# An antibody Fv against a bacterial DUF6876 protein

The surface this antibody covered combined a loop of hydrophobic and basic residues with a neighboring helix and the loop just beyond it. It belongs to the target, a bacterial DUF6876 domain-containing protein. All structures and binding outcomes here were computed, and none came from an experiment.

Target sequence: MCDNNQRRQEIEANLSQFCGSTTFYRHPLFRGFLYTEGVQYLAEAAEAYWLIDCILSHQINPKVKNNPDLQEFQLWQLVVSEDQTAVLTCLRDTDDPVLSQEIGYTDFCLPEISFYLCNKTLMLKSEY

Starting Fv: VH: QVQLQQSGPRLVRPSQTLSLTCAISGDSITIEESSWNWIRQSPSRGLEWLGYTAYDGSWRNDYAVSVKSRITVNPDTSRNQFTLQLNSVTPEDTALYYCARNNQDAGLDYWGQGTLVTVSS VL: QSALTQPASVSGSPGQSITISCTGTSSDIGGYATVSWYQQHPDKAPKVLLYYLNYRASGVSSRFSGSKSGNTASLTISGLQAEDQADYHCSSYNRNYPFVFGGGTKLTVL

Computed backbone of the complex, before any changes:
């Protein structure tokens, strides 16, 4: 658990301020992908660059790479349980999961977070 | 099919510049999904990433902290190749040097044949 | 500087399964899904076997599989064959370096 109810609340408040992006960051390993100012803020403030890595690492999975709908739009959702386990899910639509990854331990301080991956750019839902 | 072919001298004196070239066939050095890397290998340190060059509308470079003050990786689009220059070498730079492509789909999926560089007087 | 820790050597007999470990920290293996494994025969360049933990490179046998638990990644080779005798290297992303490598493991097939 993040010791950080105060940090969680601060992050949640700041996330609402990201409604678009004019600066894009290129991933140093997965160089075909970008992420937005809001995603960069979340990764830095929540120590969650690993989450960006996890999401982008799945782009080569045949279930993702060979699905034409997922090349246009993906929904990614992280849900964290109180025992500090988590599940990361790729969805084609709100109720249409394609794959999931169980995470045995995380200290990520939000109970959940969602991203869109559109045109190889990872963004917060508020930035869509 | 992508191939990486290395060339350059195998013996370099201390304090001089080590210079190696990696020629690329079967792929363009400007492909944005890839970075073009130098890695070296020695018995004492194993594999060690040194740096890359990559194109994303402009050229970007990044280098390992251990060599950052001495290293340059230069692309040459006209010859579809990239070079390693390592200045002020010492015997600790003696190693087998590799170039390699990092591709988001396959990691370091294509490697050059390797060049053993000895730094000694 | 930070290198991943691998055993110096591992041995097995044809047909057996063996596992090679690769231990890092929460800042690399423990924090990222970017573990890769490379096979290197004598006098040859490394060849990628697995990337992103357990995704096999084109042409790599399903006898090779990867996993991780905490800060330790593992390469498992089932049905060991003579041609599997080689050095094996792991790597991980650690935010500052796209490739932090282990020291390598020499696999001997007896």
């Amino acid at each position: 658990m993040c010791d950080n109810n105060q940090r969680r609340q601060e992050i949640e408040a700041n996330l609402s301020q990201f409604c678009g992006s004019t600066t894009f960051y290129r991933h140093p390993l997965f160089r075909g992908f970008l992420y937005t100012e809001g995603v960069q803020y979340l990764a830095e403030a929540a120590e969650a660059y690993w989450l960006i890595d996890c999401i982008l690492s799945h782009q080569i999975n045949p279930k993702v790479k060979n699905n034409p709908d997922l090349q246009e739009f993906q929904l990614w959702q992280l849900v964290v349980s109180e025992d500090q386990t988590a599940v990361l899910t790729c969805l084609r639509d709100t109720d249409d999961p394609v794959l999931s990854q169980e995470i045995g331990y995380t200290d990520f301080c939000l109970p959940e977070i969602s991203f869109y991956l559109c045109n190889k750019t990872l963004m917060l839902k508020s930035e869509y | 099919q992508v191939q990486l072919q290395q060339s350059g001298p195998r013996l370099v004196r201390p304090s001089q510049t080590l210079s190696l070239t990696c020629a690329i066939s079967g792929d363009s050095i400007t492909i944005e999904e890839s970075s073009w890397n130098w890695i070296r290998q020695s018995p004492s340190r194993g594999l060690e990433w040194l740096g890359y060059t990559a194109y994303d509308g402009s050229w970007r470079n990044d280098y390992a902290v251990s060599v950052k003050s001495r290293i340059t990786v230069n692309p040459d689009t006209s010859r579809n190749q990239f070079t390693l220059q390592l200045n002020s070498v010492t015997p600790e730079d003696t190693a087998l040097y590799y170039c390699a492509r990092n591709n988001q789909d396959a990691g370091l999926d294509y490697w050059g044949q390797g060049t053993l560089v000895t730094v000694s007087s | 500087q930070s290198a991943l820790t691998q055993p110096a050597s591992v041995s097995g007999s044809p047909g057996q399964s063996i596992t090679i470990s690769c231990t890092g920290t929460s800042s690399d293996i423990g924090g990222y899904a970017t573990v890769s494994w490379y096979q290197q025969h004598p006098d040859k360049a490394p060849k990628v076997l697995l990337y992103y933990l357990n995704y096999r490179a084109s042409g790599v046998s399903s006898r090779f599989s990867g996993s991780k638990s905490g800060n330790t990644a593992s390469l498992t080779i089932s049905g060991l064959q003579a041609e599997d005798q080689a050095d094996y290297h792991c790597s991980s992303y650690n935010r500052n370096y796209p490739f932090v490598f282990g020291g390598g493991t020499k696999l001997t097939v007896l």

Numbering runs sequentially along each chain. Antibody residues are marked heavy or light, and all others are the target's. Each step was compared with the parent sequence, the best design up to that point.

## 1. Light Y93W

Light Y93, in CDR-L3, rested against target P28 and D53. Predicted affinity after the mutation was about that of the parent sequence, which was kept. Tryptophan held both contacts and added L29, suggesting that either aromatic ring suited the site.

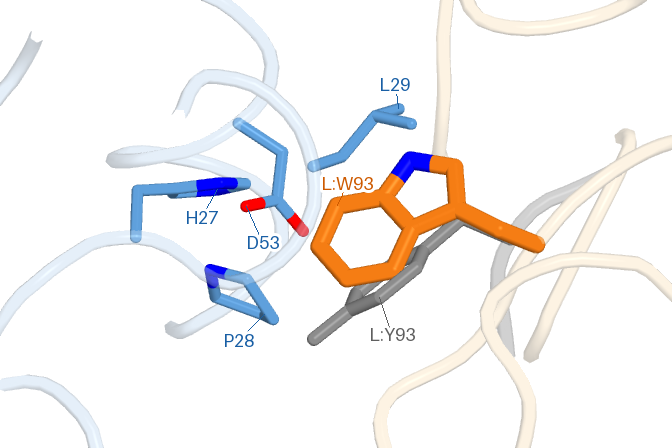
Light Y93W near target H27, P28, L29 and D53, with the old side chain gray, the new one orange and target residues blue. Only one of the repeated predictions is pictured each time, with dashes for its possible hydrogen bonds; the discussion ignores those that don't recur across predictions.

## 2. Heavy N102G/light Y93V

Heavy N102, in CDR-H3, grazed target L29, while light Y93 lay against P28 and D53. The variant was predicted to bind far less strongly and was dropped. It could not be placed reliably on the target. Losing the ring or loosening CDR-H3 with glycine could have been responsible.

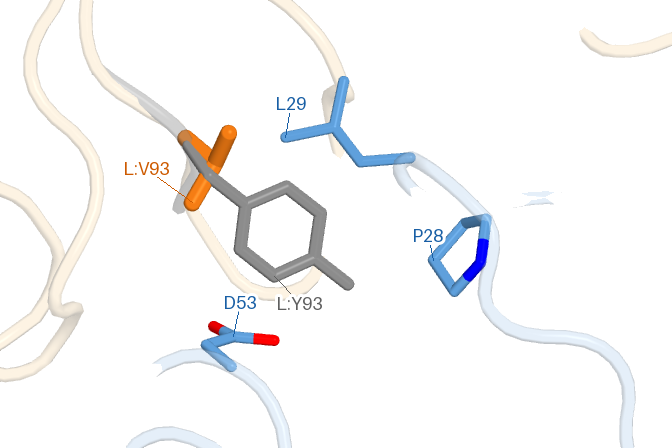
Light Y93V, laid onto the earlier pose, with target P28, L29 and D53.

## 3. Heavy Q104Y

Heavy Q104, in CDR-H3, leaned on target F30 and F33. Tyrosine left the modelled antibody about as sticky as before, so the parent sequence stood. It kept those contacts, reached G32 and hydrogen-bonded to K120, without evident benefit.

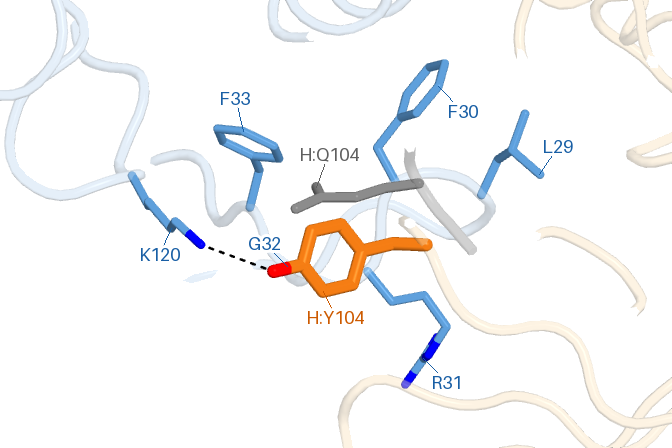
Heavy Q104Y with target L29 through F33 and K120.

## 4. Light P98L

Light P98, in CDR-L3, only brushed target L29. With leucine, the computed complex appeared more stable, and the mutation was carried forward.

Leucine made no consistent contact itself. Heavy E32 gained a salt bridge to R26, and light A33 and light T34 met D53. Meanwhile, light Y93 left P28 and D53, and heavy D105 lost its salt bridge to K65. Replacing the rigid proline may have let the interface resettle.

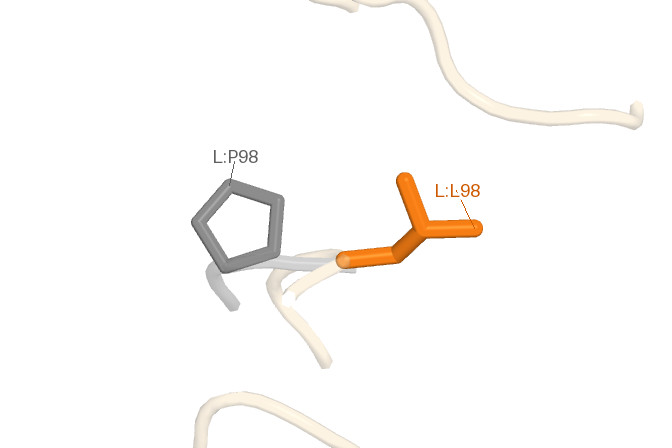
Light P98L, with the old binder laid onto the new pose and no target residue close enough to draw.

## 5. Heavy E33I

Heavy E33, in CDR-H1, lightly touched target R31, G32 and K120. Predicted affinity increased, and this variant became the parent sequence. Isoleucine merely skimmed R31 and G32, and packing on F33 and L29 diminished elsewhere, so the contacts did not explain the gain.

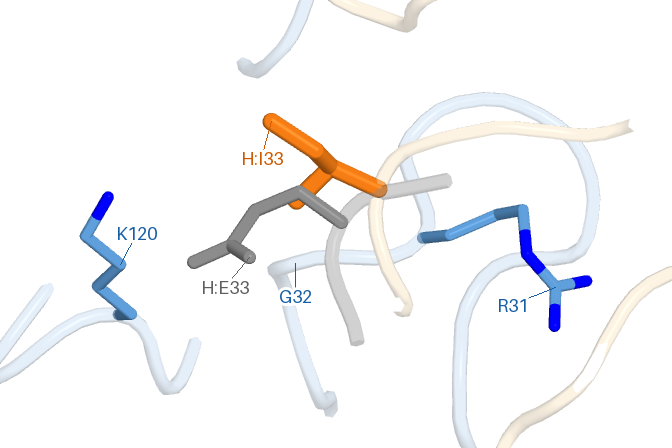
Heavy E33I with target R31, G32 and K120.

## 6. Heavy Q104Y

Heavy Q104 now sat against target F30 and hydrogen-bonded to the backbone of R31 and G32. On this parent sequence, the tyrosine variant was predicted to bind far less strongly and was set aside.

The ring touched F30, G32 and F33 but made no hydrogen bonds. Other contacts with R31, S57 and I60 also disappeared. Unlike in step 3, glutamine had backbone bonds to lose, which probably made the same mutation costly.

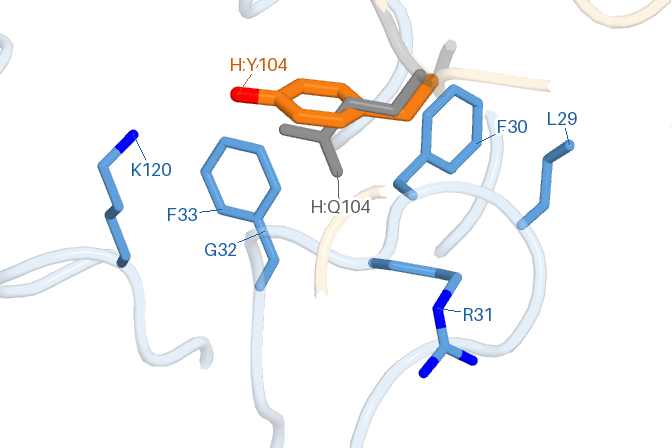
Heavy Q104Y beside target L29 through F33 and K120.

## 7. Heavy D105M

Heavy D105, in CDR-H3, lay against target I60. Methionine made the antibody less sticky in the prediction and was not kept. It still touched I60, but the pose moved. Despite new contacts with L29 and R31, heavy Q104 lost its hold on F30 and R31, and heavy D56 its salt bridge to R31. Those losses may have outweighed the gains.

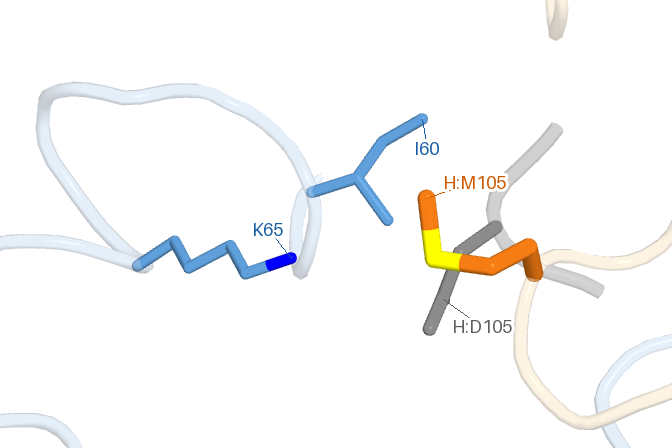
Heavy D105M with target I60 and K65.

## 8. Heavy S34T/light Y55V

Heavy S34, in CDR-H1, grazed target R31. Light Y55, in CDR-L2, covered I60 and N61 and hydrogen-bonded to H58 and N61. With both mutations, the modelled complex appeared far less stable, and the parent sequence stayed.

Threonine still only grazed R31, while valine touched P62 in a shifted pose that lost hydrogen bonds to R31. Valine lacks tyrosine's reach and hydroxyl, a plausible cause, although the two mutations were not tested separately.

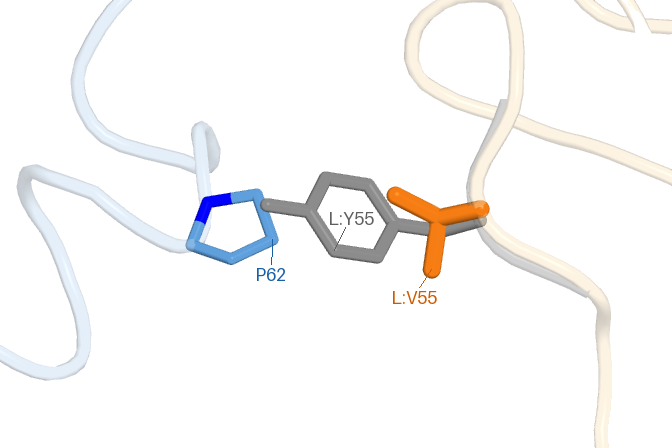
Light Y55V with target P62, the old binder laid onto the new pose.

## 9. Heavy E32I/light Y97S

Heavy E32, in CDR-H1, formed a salt bridge with target R26 and a backbone hydrogen bond to R31. Light Y97, in CDR-L3, contacted H27, P28 and L29, and both touched and hydrogen-bonded to D53. Predicted affinity rose, and both mutations joined the parent sequence.

Isoleucine preserved the backbone bond, while serine made no lasting contact. Heavy A54 settled against R31, light T34 against L29 and light Y93 against H27, though heavy D56 lost its bridge to R31. Removing a bulky ring may have made room for neighbors, but neither mutation could be credited alone.

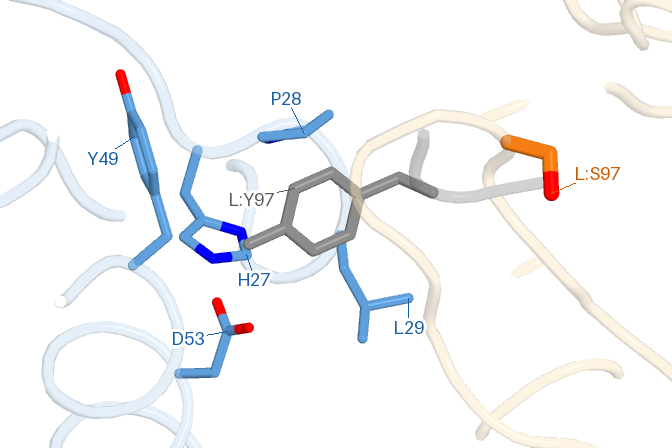
Light Y97S with target H27, P28, L29, Y49 and D53.

## 10. Heavy D56E

Heavy D56, in CDR-H2, lay against target R26 in a salt bridge. The variant was expected to bind about as strongly as the parent sequence, which was retained. Glutamate still touched R26 but paired its charge with R31, apparently an even trade.

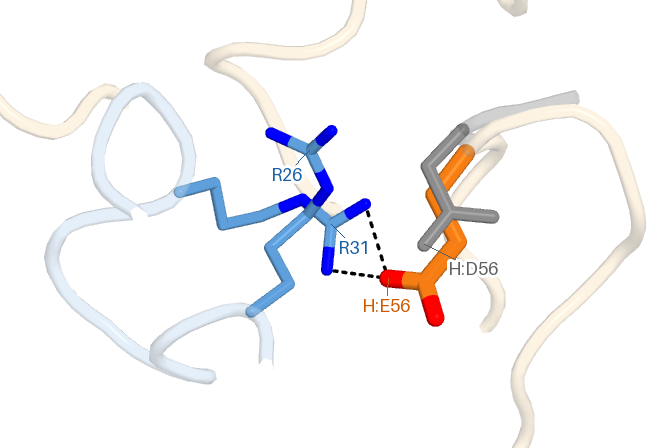
Heavy D56E with target R26 and R31.

## 11. Heavy Q104V/light Y55V

Heavy Q104 touched target F30 and bonded to the backbone of R31 and G32. Light Y55 covered I60 and N61, hydrogen-bonding to the latter. The pair of valines rendered the modelled antibody far less sticky and was discarded.

The pose shifted, with heavy V104 keeping only F30 and light V55 losing regular contact. Lost hydrogen bonds at both sites probably mattered, in unknown proportions.

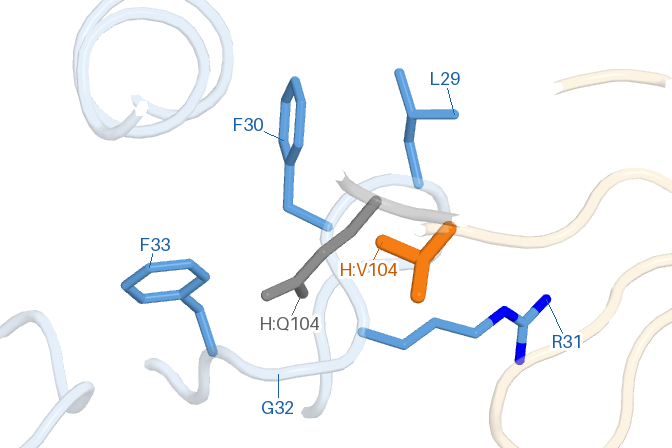
Heavy Q104V with target L29 through F33.

## 12. Light I29L

Light I29, in CDR-L1, had no persistent contact with the target. Carrying leucine, the computed complex appeared about as stable, and the parent sequence was unchanged. Leucine reached W50 and I103, packing that seemed to add little.

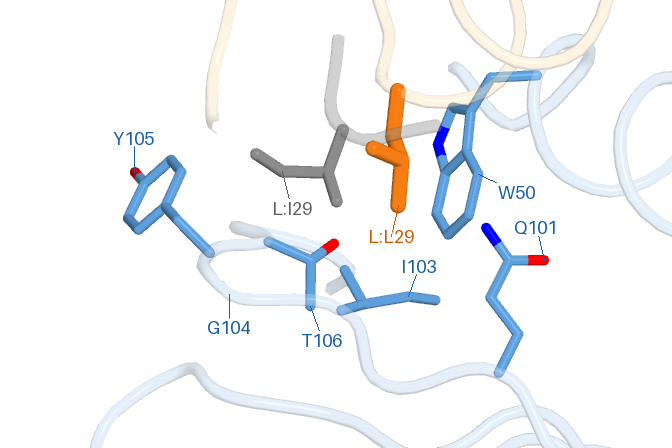
Light I29L with target W50, Q101 and I103 through T106.

## 13. Heavy S34Q

Heavy S34 made only glancing contact with target R31. Predicted affinity was roughly maintained, and the mutation was not adopted. Glutamine also just brushed R31, so its extra length apparently found no useful partner.

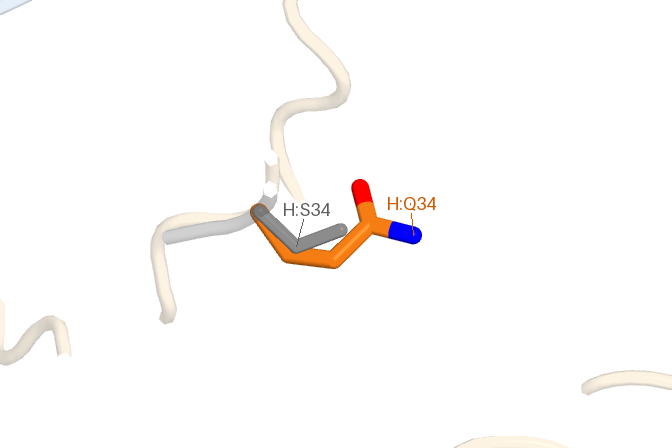
Heavy S34Q, with no target residue near enough to draw.

## 14. Light I29Q/light T34F

In CDR-L1, light I29 lacked a regular partner, while light T34 rested on target L29 and F30. The variant was predicted to bind about as strongly as the parent sequence, which remained in place.

Glutamine hydrogen-bonded to W50, T106 and D107, phenylalanine lay against D53 and S57, and light R95 gained a salt bridge to D53. Contacts lost at L29, F30, C54 and N61 may have offset these gains.

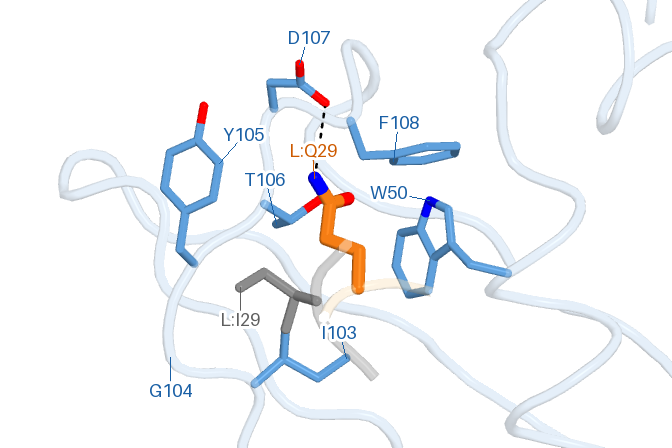
Light I29Q with target W50 and I103 through F108.

## The best design and what the target wants

The best design came from step 9 and carried heavy E32I/E33I and light Y97S/P98L. It was predicted to bind far better than the start, with a confidently modelled interface.

Final Fv: VH: QVQLQQSGPRLVRPSQTLSLTCAISGDSITIIISSWNWIRQSPSRGLEWLGYTAYDGSWRNDYAVSVKSRITVNPDTSRNQFTLQLNSVTPEDTALYYCARNNQDAGLDYWGQGTLVTVSS VL: QSALTQPASVSGSPGQSITISCTGTSSDIGGYATVSWYQQHPDKAPKVLLYYLNYRASGVSSRFSGSKSGNTASLTISGLQAEDQADYHCSSYNRNSLFVFGGGTKLTVL

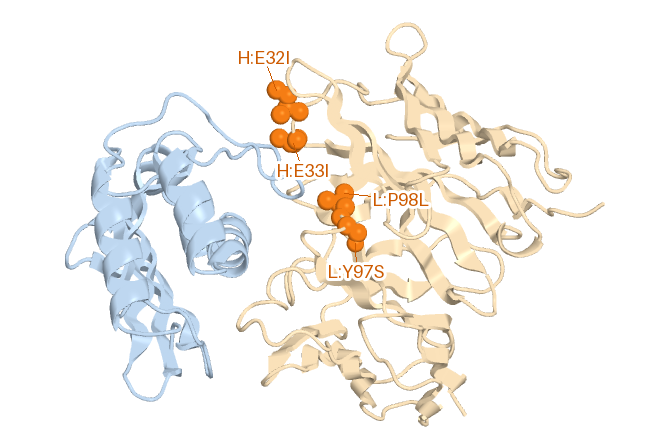
The whole final complex, with the target pale blue, the binder pale orange and side chains that differ from the start as orange spheres.

The predictions favored aromatic or hydrophobic side chains around target P28 and L29, supplied in the final design by light Y93, light L98 and light F99. Tryptophan also served at light 93. Along the same target loop, they favored glutamine at heavy 104 to bond with the backbone of R31 and G32, and either acidic residue at heavy 56 to meet R26 or R31. Target I60 was covered by heavy D105 and the tyrosines at light 51, 52 and 55.

Isoleucine was preferred to glutamate at heavy 33, and also at heavy 32 when paired with serine at light 97. The predictions argued against methionine at heavy 105, tyrosine at heavy 104 once glutamine's backbone bonds had formed, and the combinations that put valine at light 55 or light 93. Extra contacts from light 29 brought no predicted gain.